Target, a DsrE family protein from a Nitrospirota bacterium: MAAYLILISSAPDTKNFNRVFYTAGSLREDKNDVSLFFIQDGVRAAIDSDWPTKRELDKLINSGVKCYALDEDLRLRGFEKSILLSEIIPAGYNELVELMAAEGVSTLGAF

Starting binder, a nanobody (VHH): QVQLVESGGGLVQAGGSLRLSCGASGTTSPFFFSGWYRQASGKQRELVASILSDVFRKYADSVKGRFTISRDNAKNTVYLQMNSLKPEDTAVYYCKAILPEDDELYTYWGQGTQVTVSS

In silico complex, binder last:
């Protein structure tokens, strides 16, 4: 069992978003600890409940995947915390670096 | 094949300075994340300093004000400037880097460089 942090910078239902999303599912099926961290345009996954594959995100969260969204990228896009999906943990650069720097954590992602 | 190579370690008297370098070979991609870790004999490896792209630097409390992490994109190199060194800074220092390759991120570690601070 290993721990992974997966960064997602592409908007929901884009090719790169879906590819990283499938990677997260595969790692979770192998019983690894998985965290998703939405950055840049990926933060739209944290506020947009109508995108077509949202149900697959719900499955990942229900399986134990923790989901974060970068505060700076939410703020830059004018998204208030009040519209953030309740399952998503807002986090800043300090928290992102702590997750990336943690012992035993591999960082993956697609840009 | 990407490899990280640390250099700049050595023996120095307390109060002195050293600059560690971590160069990436086998790639032209810029560092997305890089960090310096250290492991003293008999202790767990700890994060000393990290830099996320060009936007955020973080330091362990024990080195704040004495150590500075920086990068040189033209040389694809990350530095740790260590000033006012103390005997408790003695450790093997490791470089960790996360680099993009073909739209994916990959994690690499260096082999480590010894820093010894004498009284």
């Amino acid at each position: 069992m290993a721990a992974y942090l997966i960064l997602i910078s592409s908007a929901p239902d884009t090719k790169n978003f879906n590819r990283v999303f499938y990677t997260a599912g595969s790692l979770r099926e192998d019983k690894n600890d998985v965290s998703l961290f939405f950055i840049q345009d990926g933060v739209r996954a944290a506020i947009d409940s109508d995108w077509p594959t949202k149900r697959e995100l719900d499955k990942l969260i229900n399986s134990g995947v923790k989901c974060y969204a970068l505060d700076e990228d939410l703020r830059l896009r004018g998204f208030e915390k009040s519209i953030l999906l309740s399952e998503i943990i807002p986090a800043g650069y300090n928290e992102l670096v702590e997750l990336m720097a943690a012992e035993g954590v591999s960082t993956l992602g697609a840009f | 094949q990407v490899q990280l190579v640390e250099s700049g370690g050595g023996l120095v008297q307390a109060g002195g300075s050293l600059r560690l370098s971590c160069g990436a070979s086998g790639t032209t991609s810029p560092f997305f994340f890089s960090g310096w870790y250290r492991q003293a004999s008999g202790k767990q490896r700890e994060l000393v300093a990290s830099i996320l792209s060009d936007v955020f630097r973080k330091y362990a409390d024990s080195v704040k004000g004495r150590f500075t992490i920086s990068r040189d994109n033209a040389k694809n190199t990350v530095y740790l400037q260590m000033n006012s060194l103390k005997p408790e800074d003695t450790a093997v220092y490791y470089c960790k880097a996360i680099l993009p390759e073909d739209d994916e991120l990959y994690t690499y570690w260096g082999q480590g460089t010894q820093v010894t601070v004498s009284s």

The target's site includes helical residues R19, Y93, N94, L96, V97, E98, M100 and A101, loop residues A102, E103 and V105, a strand from S106 to L108, and the G109–F111 tail, together with L7 on another strand. Numbering is sequential along each chain, not by an antibody scheme, and every change is to the binder. All structures and outcomes here are computed predictions, not measurements.

## Trial 1

Q: What does F33->Y/S50->R/F56->T/L105->N do? On the target, F33 contacts M100 and A101, S50 grazes V97, F56 covers Y93, N94 and V97, and L105 nestles among L7, L108, G109 and F111.

A: The variant ranks far worse than the start and cannot be placed reliably. Making several nonpolar contacts more polar at once probably costs too much.

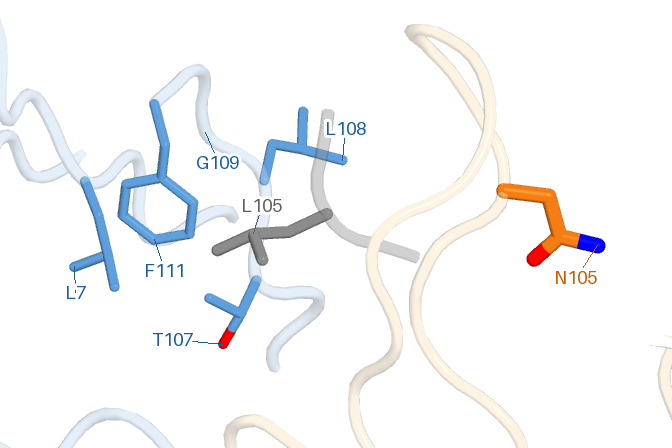
L105->N, overlaid on the earlier pose near target L7, L108, G109 and F111, with the old side chain gray, the new one orange and the target blue. In every panel, a dashed line is a polar contact in that particular model; the discussion ignores those that don't recur across predictions.

## Trial 2

Q: How does F33->L/L52->K/D103->E/L105->I fare? F33 and L105 sit as before, L52 touches target Y93, L96, V97 and M100, and D103 forms a backbone hydrogen bond with target F111.

A: It is far inferior by the score, with no dependable binding geometry. A charged lysine facing the hydrophobic helix is a plausible cause, though not an isolated one.

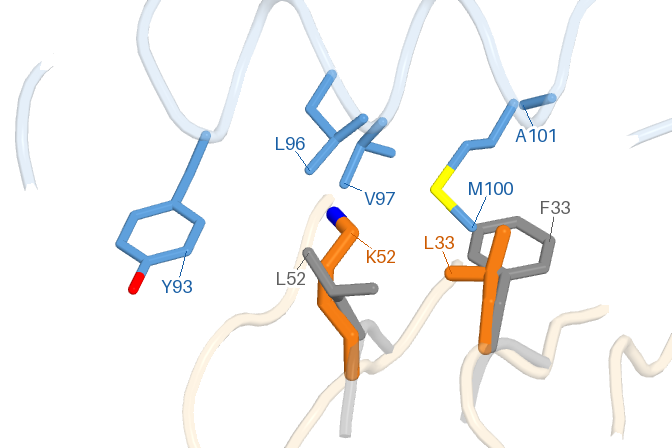
L52->K and F33->L, overlaid on the earlier pose near target Y93, L96, V97, M100 and A101.

## Trial 3

Q: What about L105->G/T107->R in CDR3? L105 fills the space between target L7 and F111, while binder T107 only brushes target T107.

A: This ranks far worse, and its placement is uncertain. Glycine probably leaves a hydrophobic hollow empty, and arginine may crowd the strand.

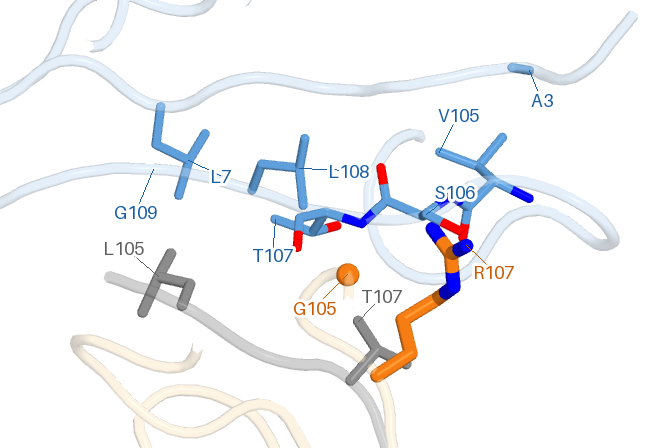
L105->G and T107->R, overlaid on the earlier pose near target L7 and V105–G109.

## Trial 4

Q: What follows from Y106->K/T107->N? Y106 has no lasting target contact, and binder T107 makes only its light touch.

A: The pair ranks better and becomes the best design so far. N107 rests against target T107 and hydrogen-bonds to its backbone, while framework R45 gains a salt bridge to target E103. K106 stays out of contact. An amide likely suits the exposed strand backbone, though the two changes share the credit.

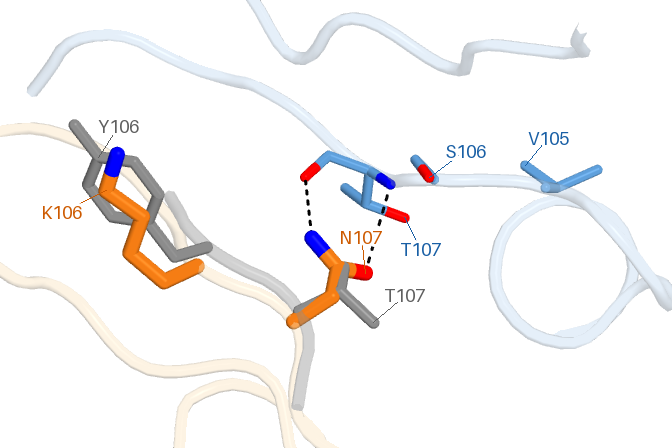
T107->N and Y106->K beside target V105, S106 and T107.

## Trial 5

Q: How does D103->G/E104->F compare? D103 holds target F111 through the backbone, and E104 makes a salt bridge with target R19.

A: It is superior by the score and is carried forward. G103 keeps the backbone bond, which needs no side chain. F104 lies against target G109 and A110, while binder L105 loses target L7. Covering the tail with a ring may be worth more than the salt bridge.

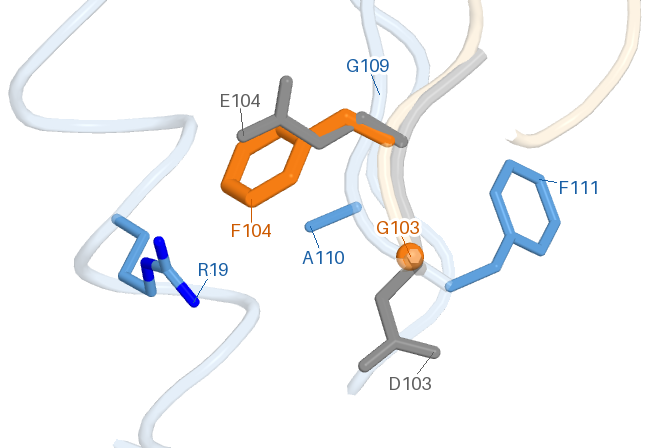
E104->F and D103->G beside target R19, G109, A110 and F111.

## Trial 6

Q: What happens with K96->F/G103->H? K96 hydrogen-bonds to the backbone of target M100 and V105, and G103 to that of F111.

A: The design ranks far worse. F96 makes no stable contact, H103 only skims target R19 and the tail, and binder R45 loses its salt bridge. Nonpolar contacts appear elsewhere, but apparently cannot replace the lost hydrogen bonds.

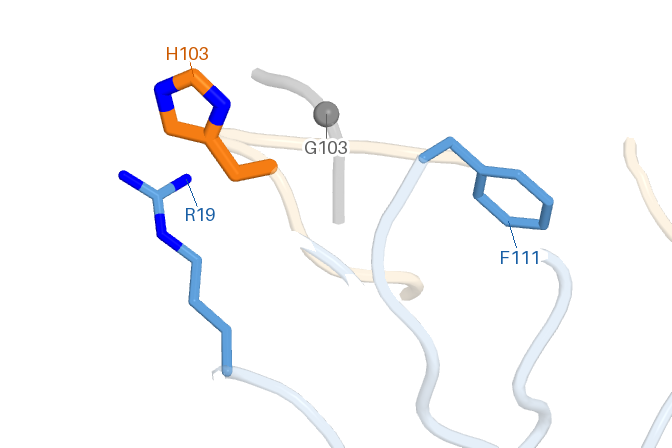
G103->H beside target R19 and F111.

## Trial 7

Q: What comes of S34->A/S53->Q/V55->I/F56->Y? Neither serine holds a target contact. In CDR2, V55 touches target Y93, and F56 spans Y93, N94 and V97.

A: This set ranks better, and all four changes stay. I55 and Y56 keep the same partners, while A34 and Q53 remain uninvolved. Binder F33 and N107 firm up against target A101 and T107, respectively. Slightly larger side chains may fit the helix more snugly, but no single change can be credited.

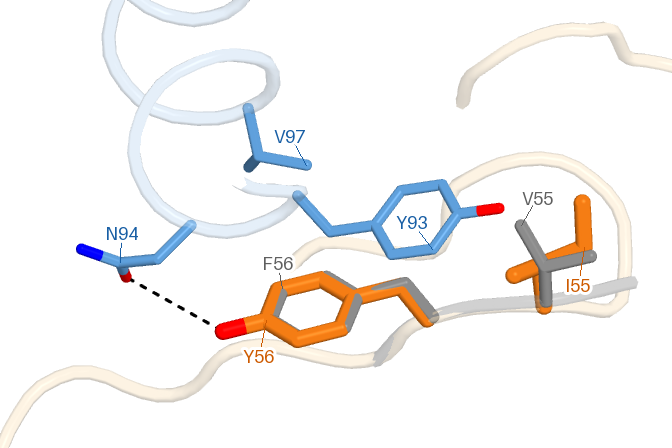
F56->Y and V55->I beside target Y93, N94 and V97.

## Trial 8

Q: Where does F33->W/Y56->V land? F33 meets target M100 and A101, and Y56 covers Y93, N94 and V97.

A: By the score it is far inferior. W33 keeps both partners, but V56 loses target N94. Binder K58 and K96 lose hydrogen bonds to target N94 and M100, respectively. Valine may be too short, and tryptophan may displace its neighbours.

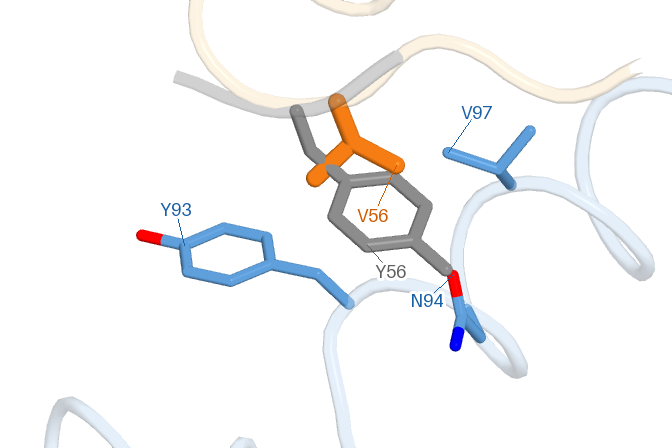
Y56->V beside target Y93, N94 and V97.

## Trial 9

Q: What is the effect of P100->I, at a CDR3 position with no persistent target contact?

A: It ranks better and becomes the best design so far. I100 also stays off the target, but binder L105 regains target L7. Removing proline's backbone constraint may let the loop settle differently.

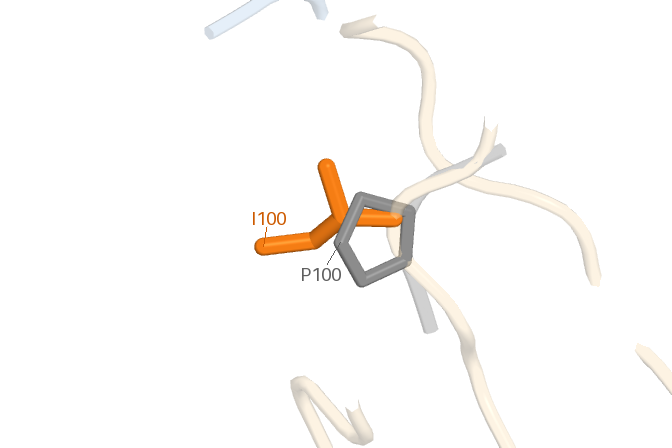
P100->I, with no target residue close enough to draw.

## Trial 10

Q: How does F33->I/K58->Y do? F33 touches target M100 and A101. K58 lies along V97, hydrogen-bonds to N94 and forms a salt bridge with E98.

A: The result is inferior by the score. I33 retains only M100, and Y58 touches V97 and E98 without either polar bond. Binder L52 also loses contacts, and R45 its salt bridge. Lysine's nonpolar stem and charged tip probably suit this mixed surface better.

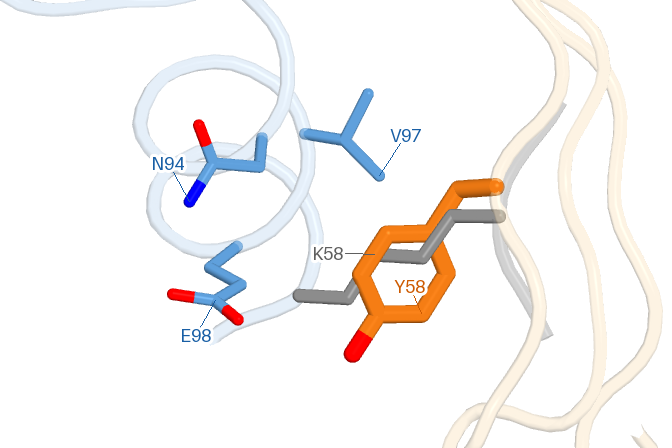
K58->Y beside target N94, V97 and E98.

## Trial 11

Q: What does Y56->F/G103->D/F104->D/N107->I bring? On the target, Y56 covers Y93, N94 and V97, G103 bonds to F111, and F104 now touches R19 and A110. N107 contacts S106 and T107, bonding to the latter's backbone.

A: It ranks far worse. F56 and D103 preserve the existing contacts, and D104 forms a salt bridge with R19 but leaves A110. I107 still touches the strand without the hydrogen bond, and binder K96 releases target V105. These losses likely outweigh the charge pair.

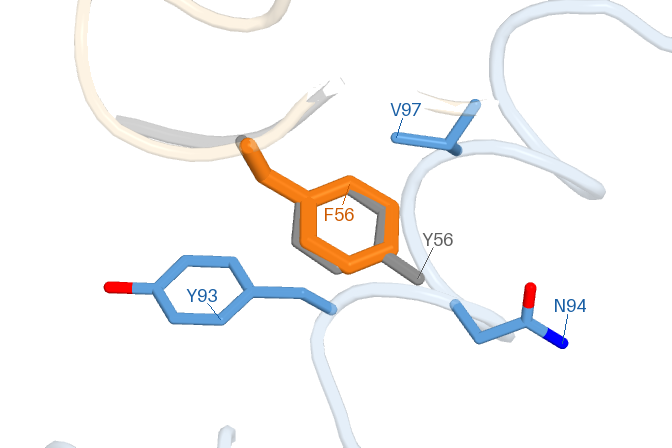
Y56->F beside target Y93, N94 and V97.

## Trial 12

Q: What results from F33->W/L52->I/I55->L/G103->N? On the target, F33 meets M100 and A101, L52 meets Y93, V97 and M100, I55 touches Y93, and G103 bonds to F111.

A: The combination ranks worse. W33, L55 and N103 keep their partners, while I52 trades M100 for L96. Binder K96 loses its bond to target M100, as in the other W33 variant, hinting that the larger ring disturbs this spot.

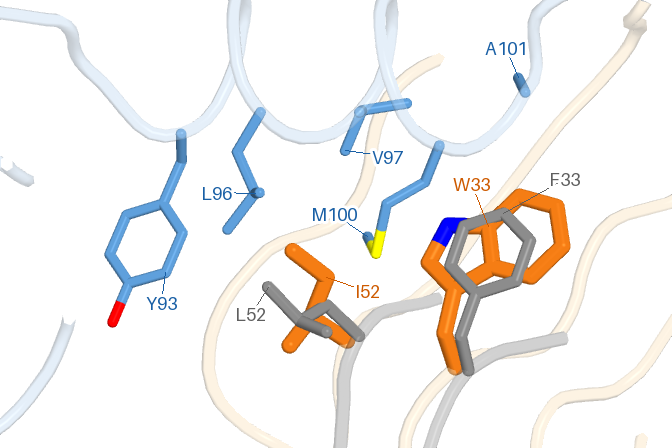
L52->I and F33->W beside target Y93, L96, V97, M100 and A101.

## Trial 13

Q: What about G103->D/N107->I without the other changes of trial 11? The old residues hydrogen-bond to the backbone of target F111 and T107, respectively.

A: This pair is far inferior by the score. D103 keeps its bond, but I107's side chain cannot make one. Binder F33 and L47 lose target A101, and K96 loses target V105. Since earlier best designs carried D103, isoleucine is the likelier cause, though that is unproven.

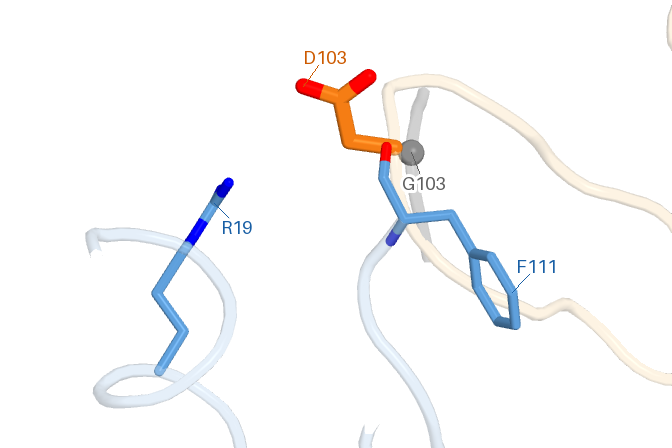
G103->D beside target R19 and F111.

## Trial 14

Q: How does I98->S/F104->E turn out? I98 leans on target T107, and F104 on R19 and A110.

A: It ranks worse. S98 only grazes target M100 and T107, and E104 brushes R19 and G109 without restoring the original salt bridge. Reduced nonpolar coverage is the probable reason.

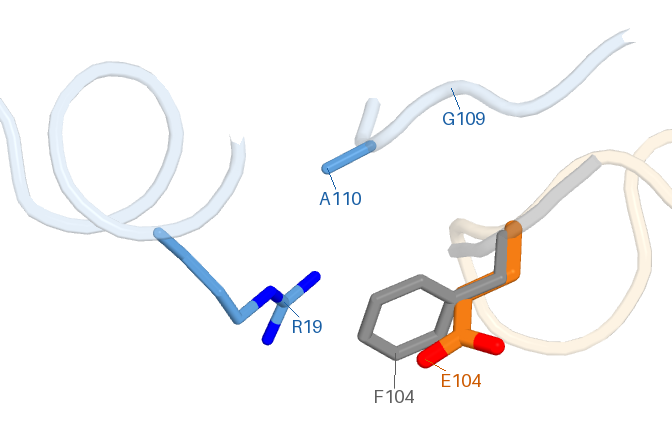
F104->E beside target R19, G109 and A110.

## Trial 15

Q: What does F33->Q do by itself, replacing the CDR1 ring that touches target M100 and A101?

A: The change is inferior by the score. Q33 keeps only M100. Binder Y37 loses its hydrogen bond to target A101, R45 its salt bridge, and L52 its contact with target V97. Phenylalanine seems to support the surrounding interface as well as its own contacts.

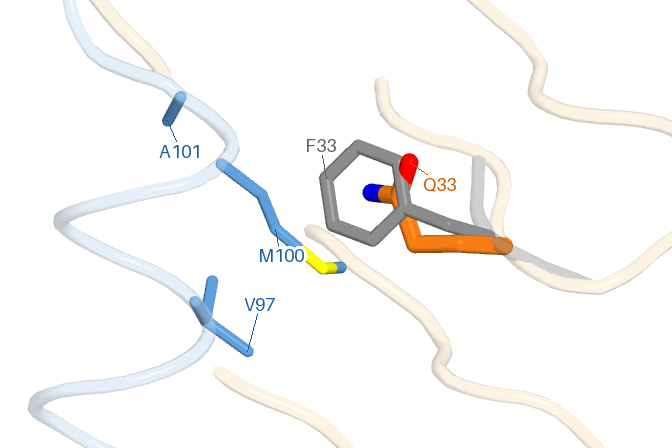
F33->Q beside target V97, M100 and A101.

## Trial 16

Q: How does F32->S/Y56->R compare? F32 sits among target L7, M100 and F111, while Y56 covers Y93, N94 and V97.

A: The variant ranks far worse. S32 falls out of contact, and both R56 and binder K58 lose their hold on target N94. Removing two aromatic rings probably leaves hydrophobic surface poorly covered.

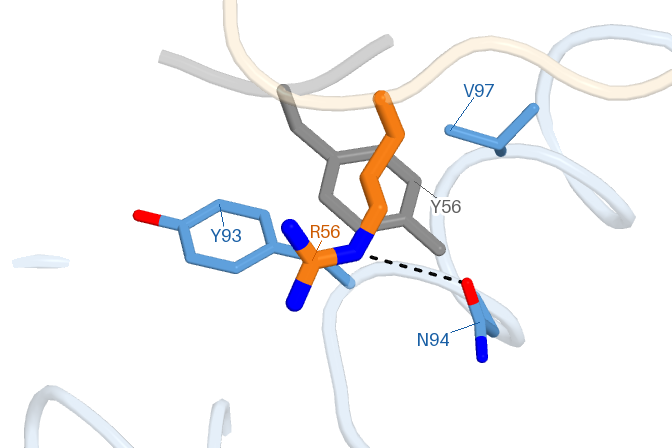
Y56->R beside target Y93, N94 and V97.

## Trial 17

Q: What happens with F33->R/S50->Q/I55->M/Y56->T? All face the target helix: F33 at M100 and A101, S50 lightly at V97, I55 at Y93, and Y56 at Y93, N94 and V97.

A: It is far inferior by the score, and no trustworthy complex emerges. Polar replacements for both rings probably suit this largely nonpolar face badly.

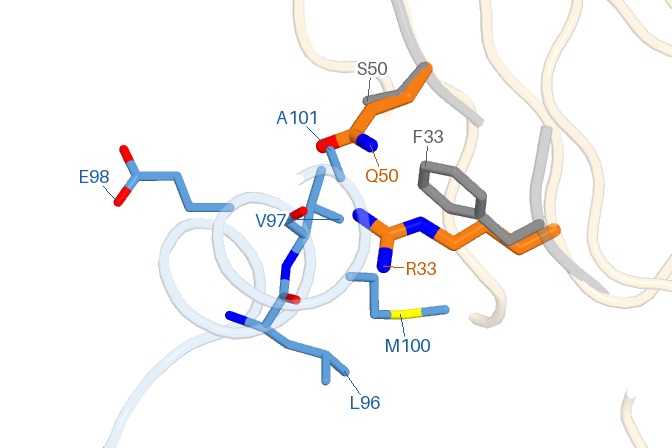
F33->R and S50->Q, overlaid on the earlier pose near target L96, V97, E98, M100 and A101.

## The overall best

The best design comes from trial 9 and carries S34->A/S53->Q/V55->I/F56->Y/P100->I/D103->G/E104->F/Y106->K/T107->N. It ranks far better than the start, with a confidently predicted interface.

Final sequence: QVQLVESGGGLVQAGGSLRLSCGASGTTSPFFFAGWYRQASGKQRELVASILQDIYRKYADSVKGRFTISRDNAKNTVYLQMNSLKPEDTAVYYCKAILIEDGFLKNYWGQGTQVTVSS

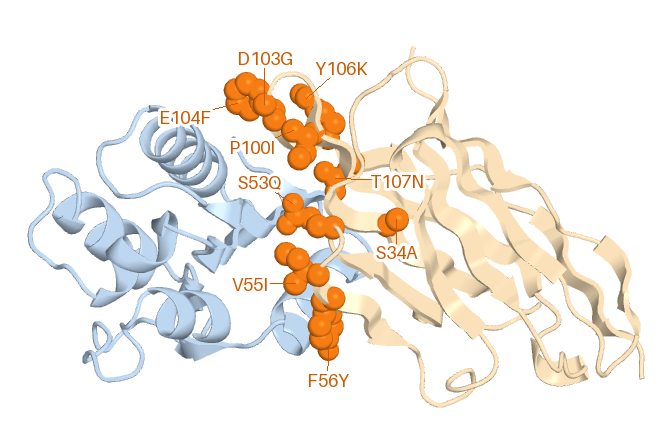
The final complex, with the target pale blue, the binder pale orange and the changed side chains as orange spheres.

## What this target wants

The predictions favor nonpolar coverage of the target helix from Y93 to A101, using binder F33, L47, L52, I55 and an aromatic ring at 56. Binder F32 and L105 cover the patch around target L7 and F111, I98 meets target T107, and F104 lies against target R19 and A110.

They also favor well-placed polar groups. Binder Y37, K96 and N107 bond to the target's backbone, K58 pairs with target N94 and E98, and R45 with target E103. Glycine suffices at binder 103, and isoleucine is preferred to proline at 100.

The predictions argue against replacing F33, putting small or charged residues at the main hydrophobic contacts, trading F104 for an acid, or removing the hydrogen-bonding side chains at 58, 96 and 107. Only the changes P100->I and F33->Q are tested alone, so the other preferences are inferred from combinations.